Interviewer: What is the target?

Designer: It is the MJ1316 RNA cyclic group end recognition domain-containing protein from Thermoprotei, possibly just one domain of it. The binder is a nanobody.

Interviewer: The target sequence is: MIVVTIRDILNKLKWTNQLDNYVLIYISRGSPNNEEVLELSRITVISRDGFMFVSKDGRETYIPYHRVVEIRRKDNGTVIFRRNVPH

The starting nanobody is: QVQLQESGGGLVQAGDSLRLSCTTSGSYYVFDTRGWFRQAPGEEREFGASITRGGSTNYADSVKGRFTISRDNAKNTVYLQMNSLKAEDTAVYYCAATFERRATLESEFDYWGQGTQVTVSS

Modelled complex:
């Protein structure tokens, strides 16, 4: 069985020039419902334990992979990653 | 590359009904929330109504009971049915969309139409 990591997903999308067709939801304390949506085209760096992106206000932000809740396609809504939440 | 386009605005009398439409052109996107905002002269743009991909709706108190948001996914179109219109409903109405799952704040919407004028005379 092949385990596909968030890093693997992001690298594949970047390498195949597909980032523009996806959004990612991550946990963000202080935001409505403690979640924020990120268009993957804003990602600048994909690292071993997380990624960097440029927010709408121009600030560079680092998100560790454990805060990622979901990745889905913009054109049909298909979810390609979703974190199973205990409880 | 994705553009939202409003239609159906115009001049009506108080008490009349009007239906606005919002279509999407360019790339086909499945937005999680679509909505309507409005901006009266000299005012900030304010939330009117939203509908999620699952069909849940939200309304500002000022329009609740008079306005109905709906959608036709086959036509990629969102509607705003406005009944019992009042002079204070006079505004430019904007269609908006986002991948946020439940959005009511202007800052949560990333895709906007150019607006359509609705004028309600007494």
């Amino acid at each position: 069985m092949i385990v596909v990591t968030i890093r693997d997903i992001l690298n594949k999308l970047k390498w195949t020039n597909q980032l523009d067709n996806y959004v990612l939801i991550y946990i963000s304390r202080g935001s409505p419902n403690n979640e924020e949506v990120l268009e993957l085209s804003r990602i600048t760096v994909i690292s071993r334990d997380g990624f960097m992106f440029v927010s709408k206000d121009g600030r560079e932000t680092y998100i560790p992979y454990h805060r990622v809740v979901e990745i889905r396609r913009k054109d049909n809504g298909t979810v390609i990653f979703r974190r199973n939440v205990p409880h | 590359q994705v553009q939202l386009q409003e239609s159906g605005g115009g001049l009506v009398q108080a008490g009349d009904s009007l239906r606005l439409s919002c279509t999407t052109s360019g790339s086909y996107y499945v937005f999680d929330t679509r909505g309507w905002f409005r901006q009266a002269p000299g005012e900030e743009r304010e939330f009117g109504a939203s509908i999620t991909r699952g069909g849940s709706t939200n309304y500002a108190d000022s329009v609740k009971g008079r306005f109905t948001i709906s959608r036709d996914n086959a036509k990629n179109t969102v509607y705003l049915q406005m009944n019992s219109l009042k002079a204070e409903d006079t505004a430019v109405y904007y269609c908006a969309a986002t991948f946020e799952r439940r959005a009511t704040l202007e800052s949560e919407f990333d895709y906007w139409g150019q607006g359509t004028q609705v004028t309600v005379s007494s």

Where is the site?

Designer: It spans strand residues of the target, including Val23, Val37, Glu39, Glu70 and Arg72, and loop residues such as Asn33, Lys56 and Lys74 through Gly77. Numbering is sequential along each chain, not by an antibody scheme. All structures and changes in binding here are predictions, not measurements.

Interviewer: Assess whether changing the binder's Tyr29 to Lys damages binding.

Designer: It does; predicted binding suffers badly. Tyr29, in CDR1, lies against the target's Lys74 and hydrogen bonds to it. The variant has no reliable pose, but trading a ring for a positive charge beside another lysine is a plausible cause.

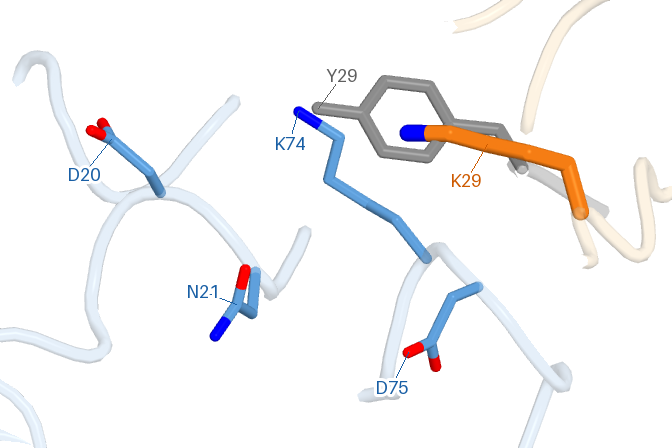
Tyr29 to Lys near the target's Asp20, Lys74 and Asp75, with the old side chain gray, the new one orange and target residues blue. These views use one predicted model apiece and draw its polar contacts as dashes; the text follows the consensus of the predictions, so the two can differ.

Interviewer: What's the neighboring replacement, Val30 to Gly, likely to do?

Designer: Likely diminish binding. Val30 makes a backbone-to-backbone hydrogen bond with the target's Lys74 and rests against Asp75 and Asn76. Glycine removes the side chain and may loosen the loop, though the variant's placement is uncertain.

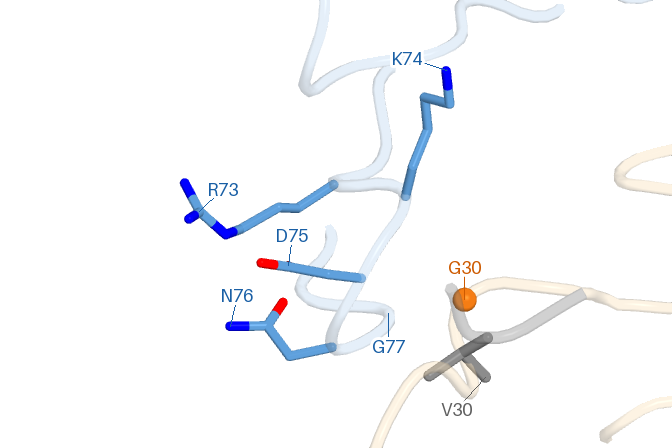
Val30 to Gly beside target residues Arg73 through Gly77.

Interviewer: Consider Phe99 to Tyr, in CDR3. Does it raise, lower or preserve binding?

Designer: Lowers it, in the prediction. Phe99 nestles against the target's Val23 and Lys74, and its backbone hydrogen bonds to Arg72. No dependable pose emerges for tyrosine, whose hydroxyl may be awkward on this greasy patch.

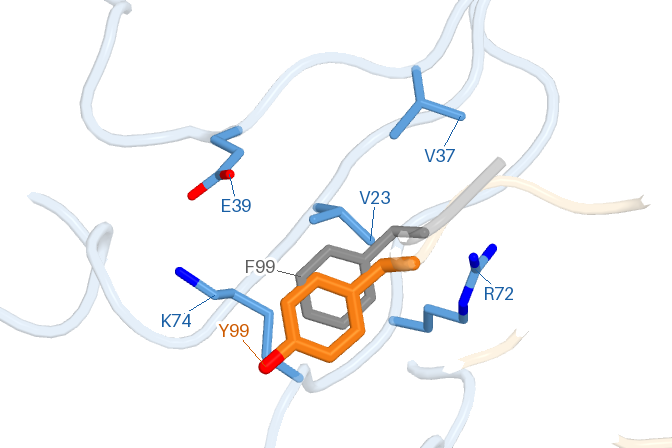
Phe99 to Tyr, laid onto the earlier pose, with the target's Val23, Arg72 and Lys74.

Interviewer: Does Phe99 to Asp make the nanobody a weaker binder?

Designer: Yes, it is predicted to be far weaker. The pose is again unresolved. A short, charged side chain presumably cannot cover the target's Val23 and the hydrocarbon stem of Lys74 as a ring does.

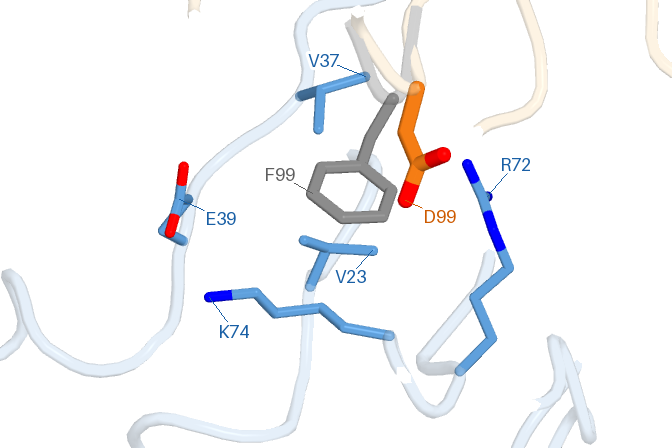
Phe99 to Asp, laid onto the earlier pose, with the target's Val23, Arg72 and Lys74.

Interviewer: Assess whether Arg101 to Asn, also in CDR3, harms binding.

Designer: It does; modelled binding suffers. Arg101 forms a salt bridge with the target's Glu70, despite sitting near the like charge of Arg72. Asparagine is shorter and neutral, so losing that bridge probably matters, although no trustworthy pose confirms it.

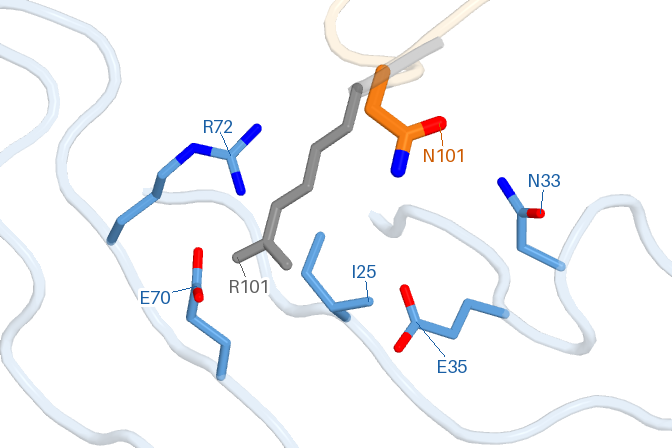
Arg101 to Asn near the target's Glu35, Glu70 and Arg72.

Interviewer: What's Arg102 to Glu likely to do?

Designer: Likely next to nothing. This CDR3 arginine only grazes the target's Asn33, and glutamate finds no lasting partner. The binder's Tyr28 also loses contact with the target's Asp75. Tolerating a charge reversal suggests a peripheral position. The starting nanobody remains the working design.

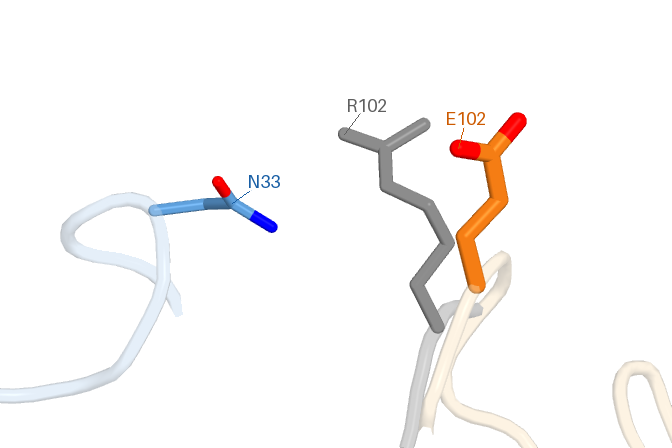
Arg102 to Glu beside the target's Asn33.

Interviewer: Consider Tyr29 to His together with Arg101 to Ser. Which way does binding go?

Designer: Down, by prediction. The pair alters the binder's contacts with both Lys74 and Glu70 on the target, and the model cannot place the variant with confidence. Neither replacement appears alone, so the blame can't be divided.

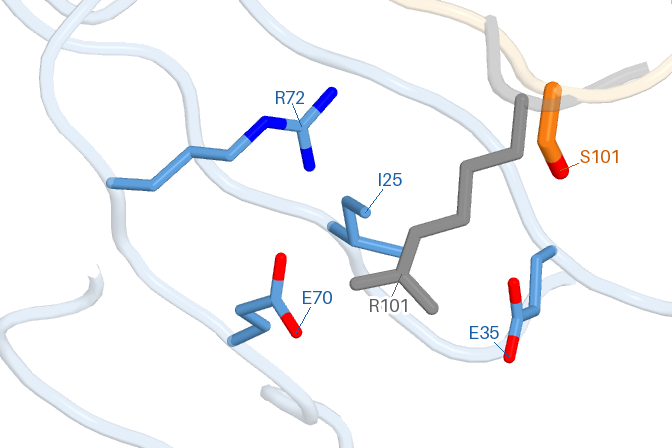
Arg101 to Ser, laid onto the earlier pose, with the target's Glu35, Glu70 and Arg72.

Interviewer: Does Tyr29 to Phe, combined with Phe99 to Asp, weaken binding?

Designer: Yes, the computed loss is large, and there is no settled pose. Phe29 keeps a ring but lacks the hydroxyl for hydrogen bonding. Since Asp99 alone already brings a large loss, this says little about Phe29.

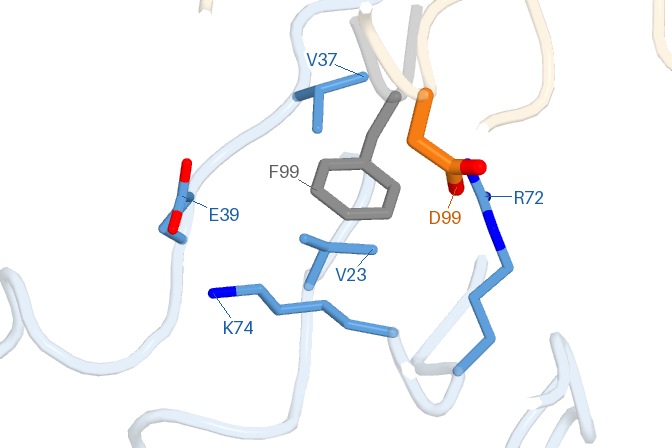
Phe99 to Asp from the paired variant, laid onto the earlier pose, with the target's Val23, Arg72 and Lys74.

Interviewer: Assess whether Tyr29 to Arg damages binding.

Designer: It does; predicted binding suffers, though less than with lysine. It also puts a positive charge near the target's Lys74. Arginine's flat tip might partly imitate the lost ring, but the pose is too uncertain to tell.

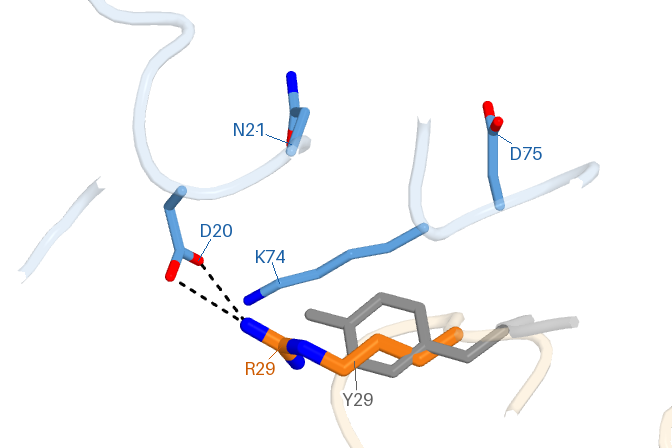
Tyr29 to Arg near the target's Asp20, Lys74 and Asp75.

Interviewer: What are Ser27 to Pro and Asp32 to Glu, both in CDR1, likely to do together?

Designer: Likely enhance binding. Position 27 has no steady contact with the target before or after, though proline may stiffen the loop. Glu32 keeps the salt bridge to the target's Arg72 and also leans against it. The binder's Arg53 is no longer close to that like charge, while Tyr28 loses its contact with Asp75. Neither replacement can take sole credit, and both enter the working design.

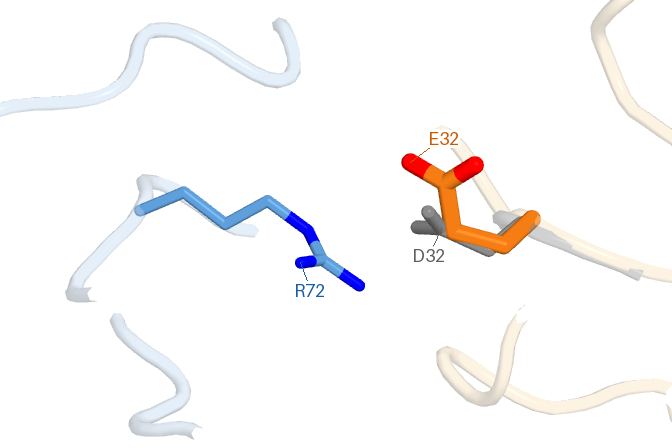
Asp32 to Glu beside the target's Arg72.

Interviewer: Consider Tyr29 to Lys on this new background. Does it raise, lower or preserve binding?

Designer: Lowers it sharply, in the model. Here tyrosine lies against the target's Lys74 without the hydrogen bond, which suggests the ring itself is valuable. The lysine variant has no clear pose.

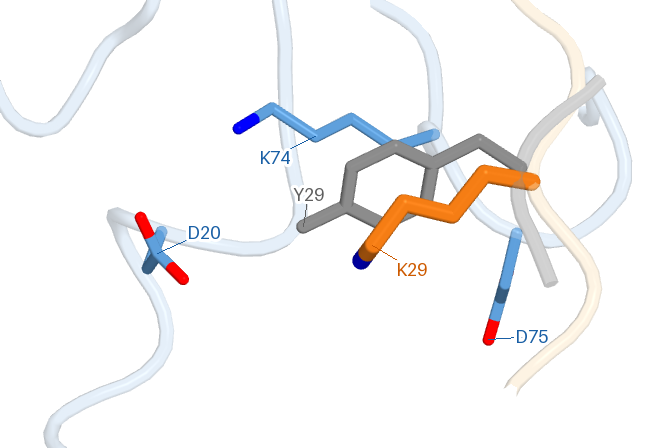
Tyr29 to Lys near the target's Asp20, Lys74 and Asp75.

Interviewer: Does Val30 to Gly make this working design a weaker binder?

Designer: Yes, far weaker by prediction. Valine here touches the target's Asn76 and keeps its backbone bond to Lys74. With glycine the binding arrangement becomes uncertain, perhaps because the loop loses support.

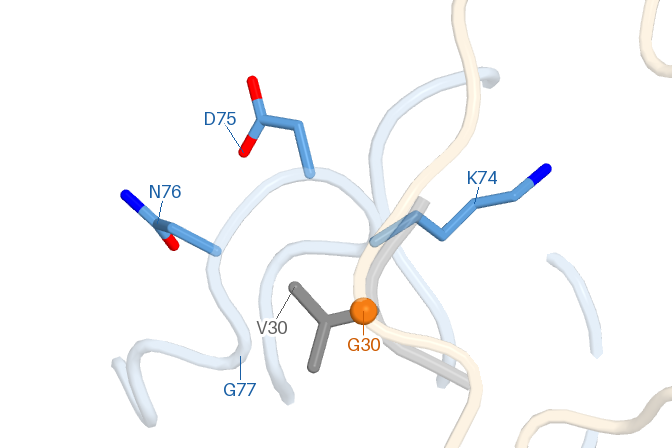
Val30 to Gly, laid onto the earlier pose, with target residues Lys74 through Gly77.

Interviewer: Assess whether Val30 to Thr, with Thr52 to Ser in CDR2, damages binding.

Designer: It does; computed binding suffers. Threonine, shaped like valine but more polar, retains the backbone bond to the target's Lys74 and the contact with Asn76. Neither residue at 52 engages the target consistently. The contacts don't explain the loss, and either replacement could be responsible.

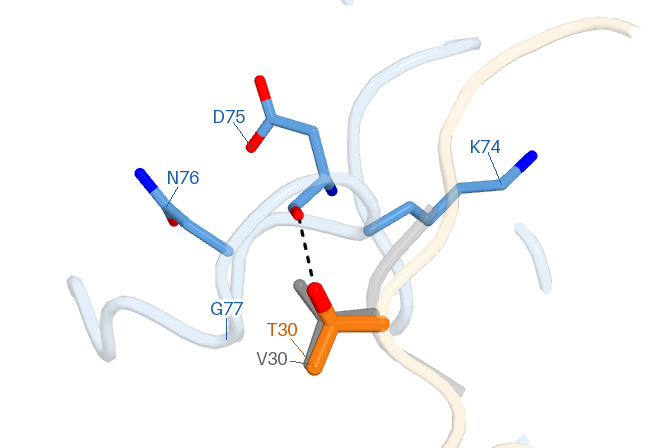
Val30 to Thr beside target residues Lys74 through Gly77.

Interviewer: What's Glu100 to Ala, in CDR3, likely to do?

Designer: Likely enhance binding. Glutamate presses against the target's Val37, whereas alanine just brushes it, and the binder's Leu105 gains contact with the target's Pro32. Removing a charge from beside a hydrophobic residue may help, as may letting the loop resettle. Ala100 joins the working design.

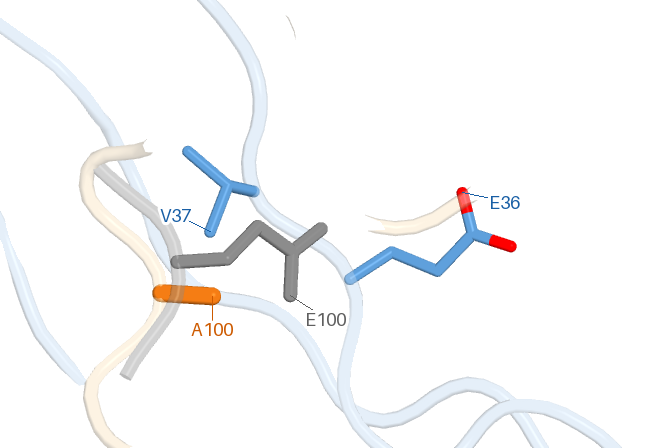
Glu100 to Ala near the target's Glu36 and Val37.

Interviewer: Consider Val30 to Gly with Ala100 in place. What happens to binding?

Designer: It is predicted to fall. Glycine keeps the backbone bond to the target's Lys74 but loses Asn76. The binder's Tyr28 takes over from Tyr29 against Lys74, Tyr29 makes a backbone bond with Asp75, and Arg102 gains a backbone hydrogen bond to Asn33. These new contacts apparently don't make up for the valine and the original fit.

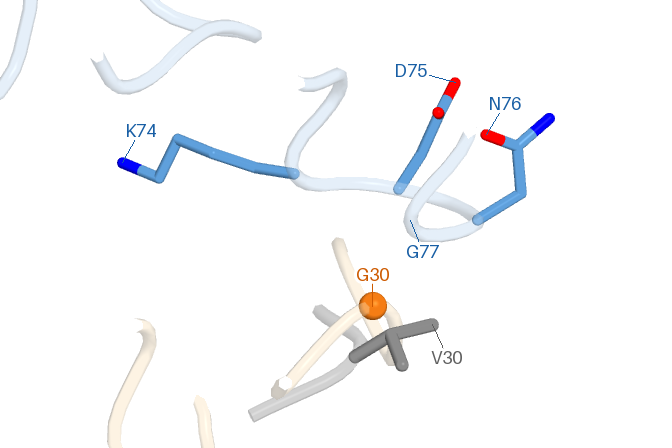
Val30 to Gly beside target residues Lys74 through Gly77.

Interviewer: Does Phe99 to Tyr, with Asp110 to Gly in CDR3, weaken binding?

Designer: Yes, greatly, according to the model. Tyr99 still meets the target's Val23 and Lys74 and adds Val37, but the backbone hydrogen bond to Arg72 disappears. Gly110 gives up the salt bridge to the target's Lys56. Tyr99 alone hurts the starting design, so both may contribute, but their shares are unknown.

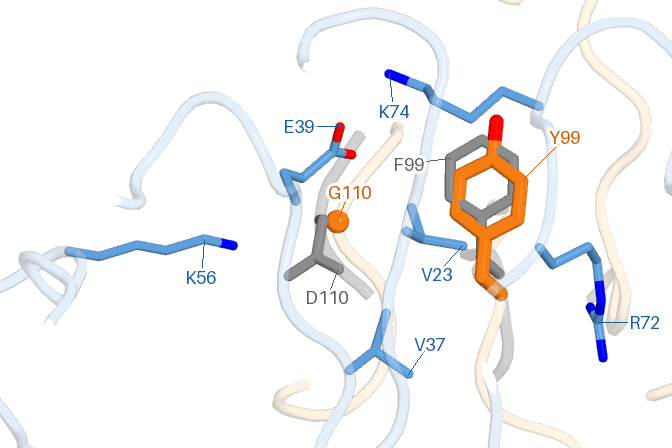
Phe99 to Tyr and Asp110 to Gly with the target's Val23, Val37, Lys56, Arg72 and Lys74.

Interviewer: Assess whether Tyr29 to Lys damages binding in the Ala100 design.

Designer: It does; predicted binding suffers heavily. Lys29 leaves the target's Lys74 and only skims Asp75. The binder's Tyr28 moves against Lys74 and Arg53 bonds to the target's Gly77 backbone, but Val30 loses its backbone bond to Lys74. The disruption seems to spread along CDR1.

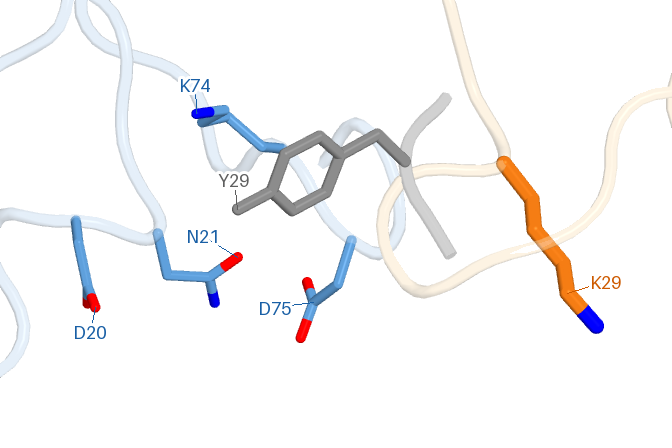
Tyr29 to Lys with the target's Asp20, Asn21, Lys74 and Asp75.

Interviewer: What's returning Glu32 to Asp likely to do?

Designer: Likely enhance binding. Aspartate keeps the salt bridge to the target's Arg72 and now also sits snugly against it. The binder's Arg53 gains a hydrogen bond to the Gly77 backbone, Ala100 settles onto Val37, and Arg102 meets Asn33. The shorter acid may draw the surfaces closer. It is carried forward, and it hints that the earlier paired gain owed more to Pro27, though no variant isolates that.

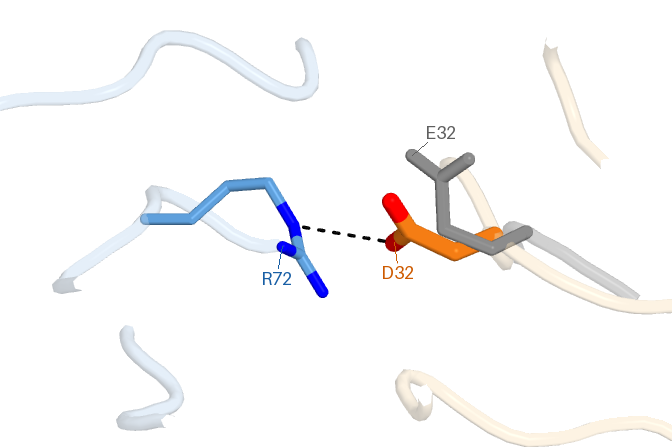
Glu32 to Asp beside the target's Arg72.

Interviewer: Which design is best overall?

Designer: That one, which differs from the start only by Ser27 to Pro and Glu100 to Ala. It is predicted to bind far better, with moderate confidence in the modelled interface.

Its sequence is: QVQLQESGGGLVQAGDSLRLSCTTSGPYYVFDTRGWFRQAPGEEREFGASITRGGSTNYADSVKGRFTISRDNAKNTVYLQMNSLKAEDTAVYYCAATFARRATLESEFDYWGQGTQVTVSS

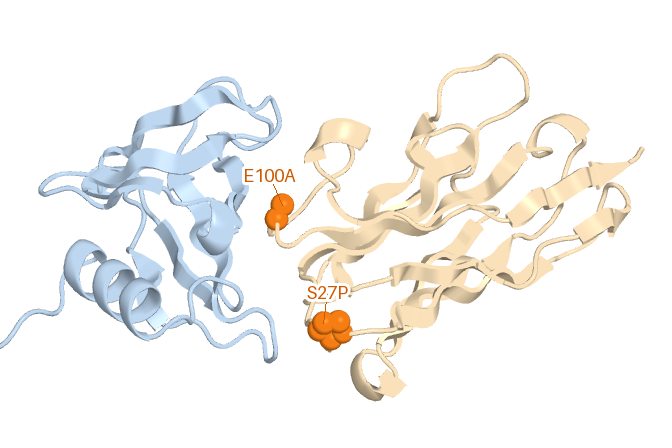
The final complex, target pale blue and binder pale orange, with the changed side chains Pro27 and Ala100 as orange spheres.

Interviewer: So what does this target want from a binder?

Designer: The predictions favor Tyr29 and Phe99 against the target's Lys74, with Phe99 also covering Val23, and Val30 supporting a backbone bond to Lys74. Around them, they favor matched charges: an acid at 32 facing Arg72, preferably aspartate in the final setting, and Arg101 reaching Glu70 and Glu35. Asp110, paired with Lys56, looks worth keeping, though it never changes alone. Small, neutral Ala100 suits Val37, and Pro27 may help shape CDR1.

They argue against positive charge at 29, glycine at 30, a hydroxyl or an acid at 99, and a short neutral side chain at 101.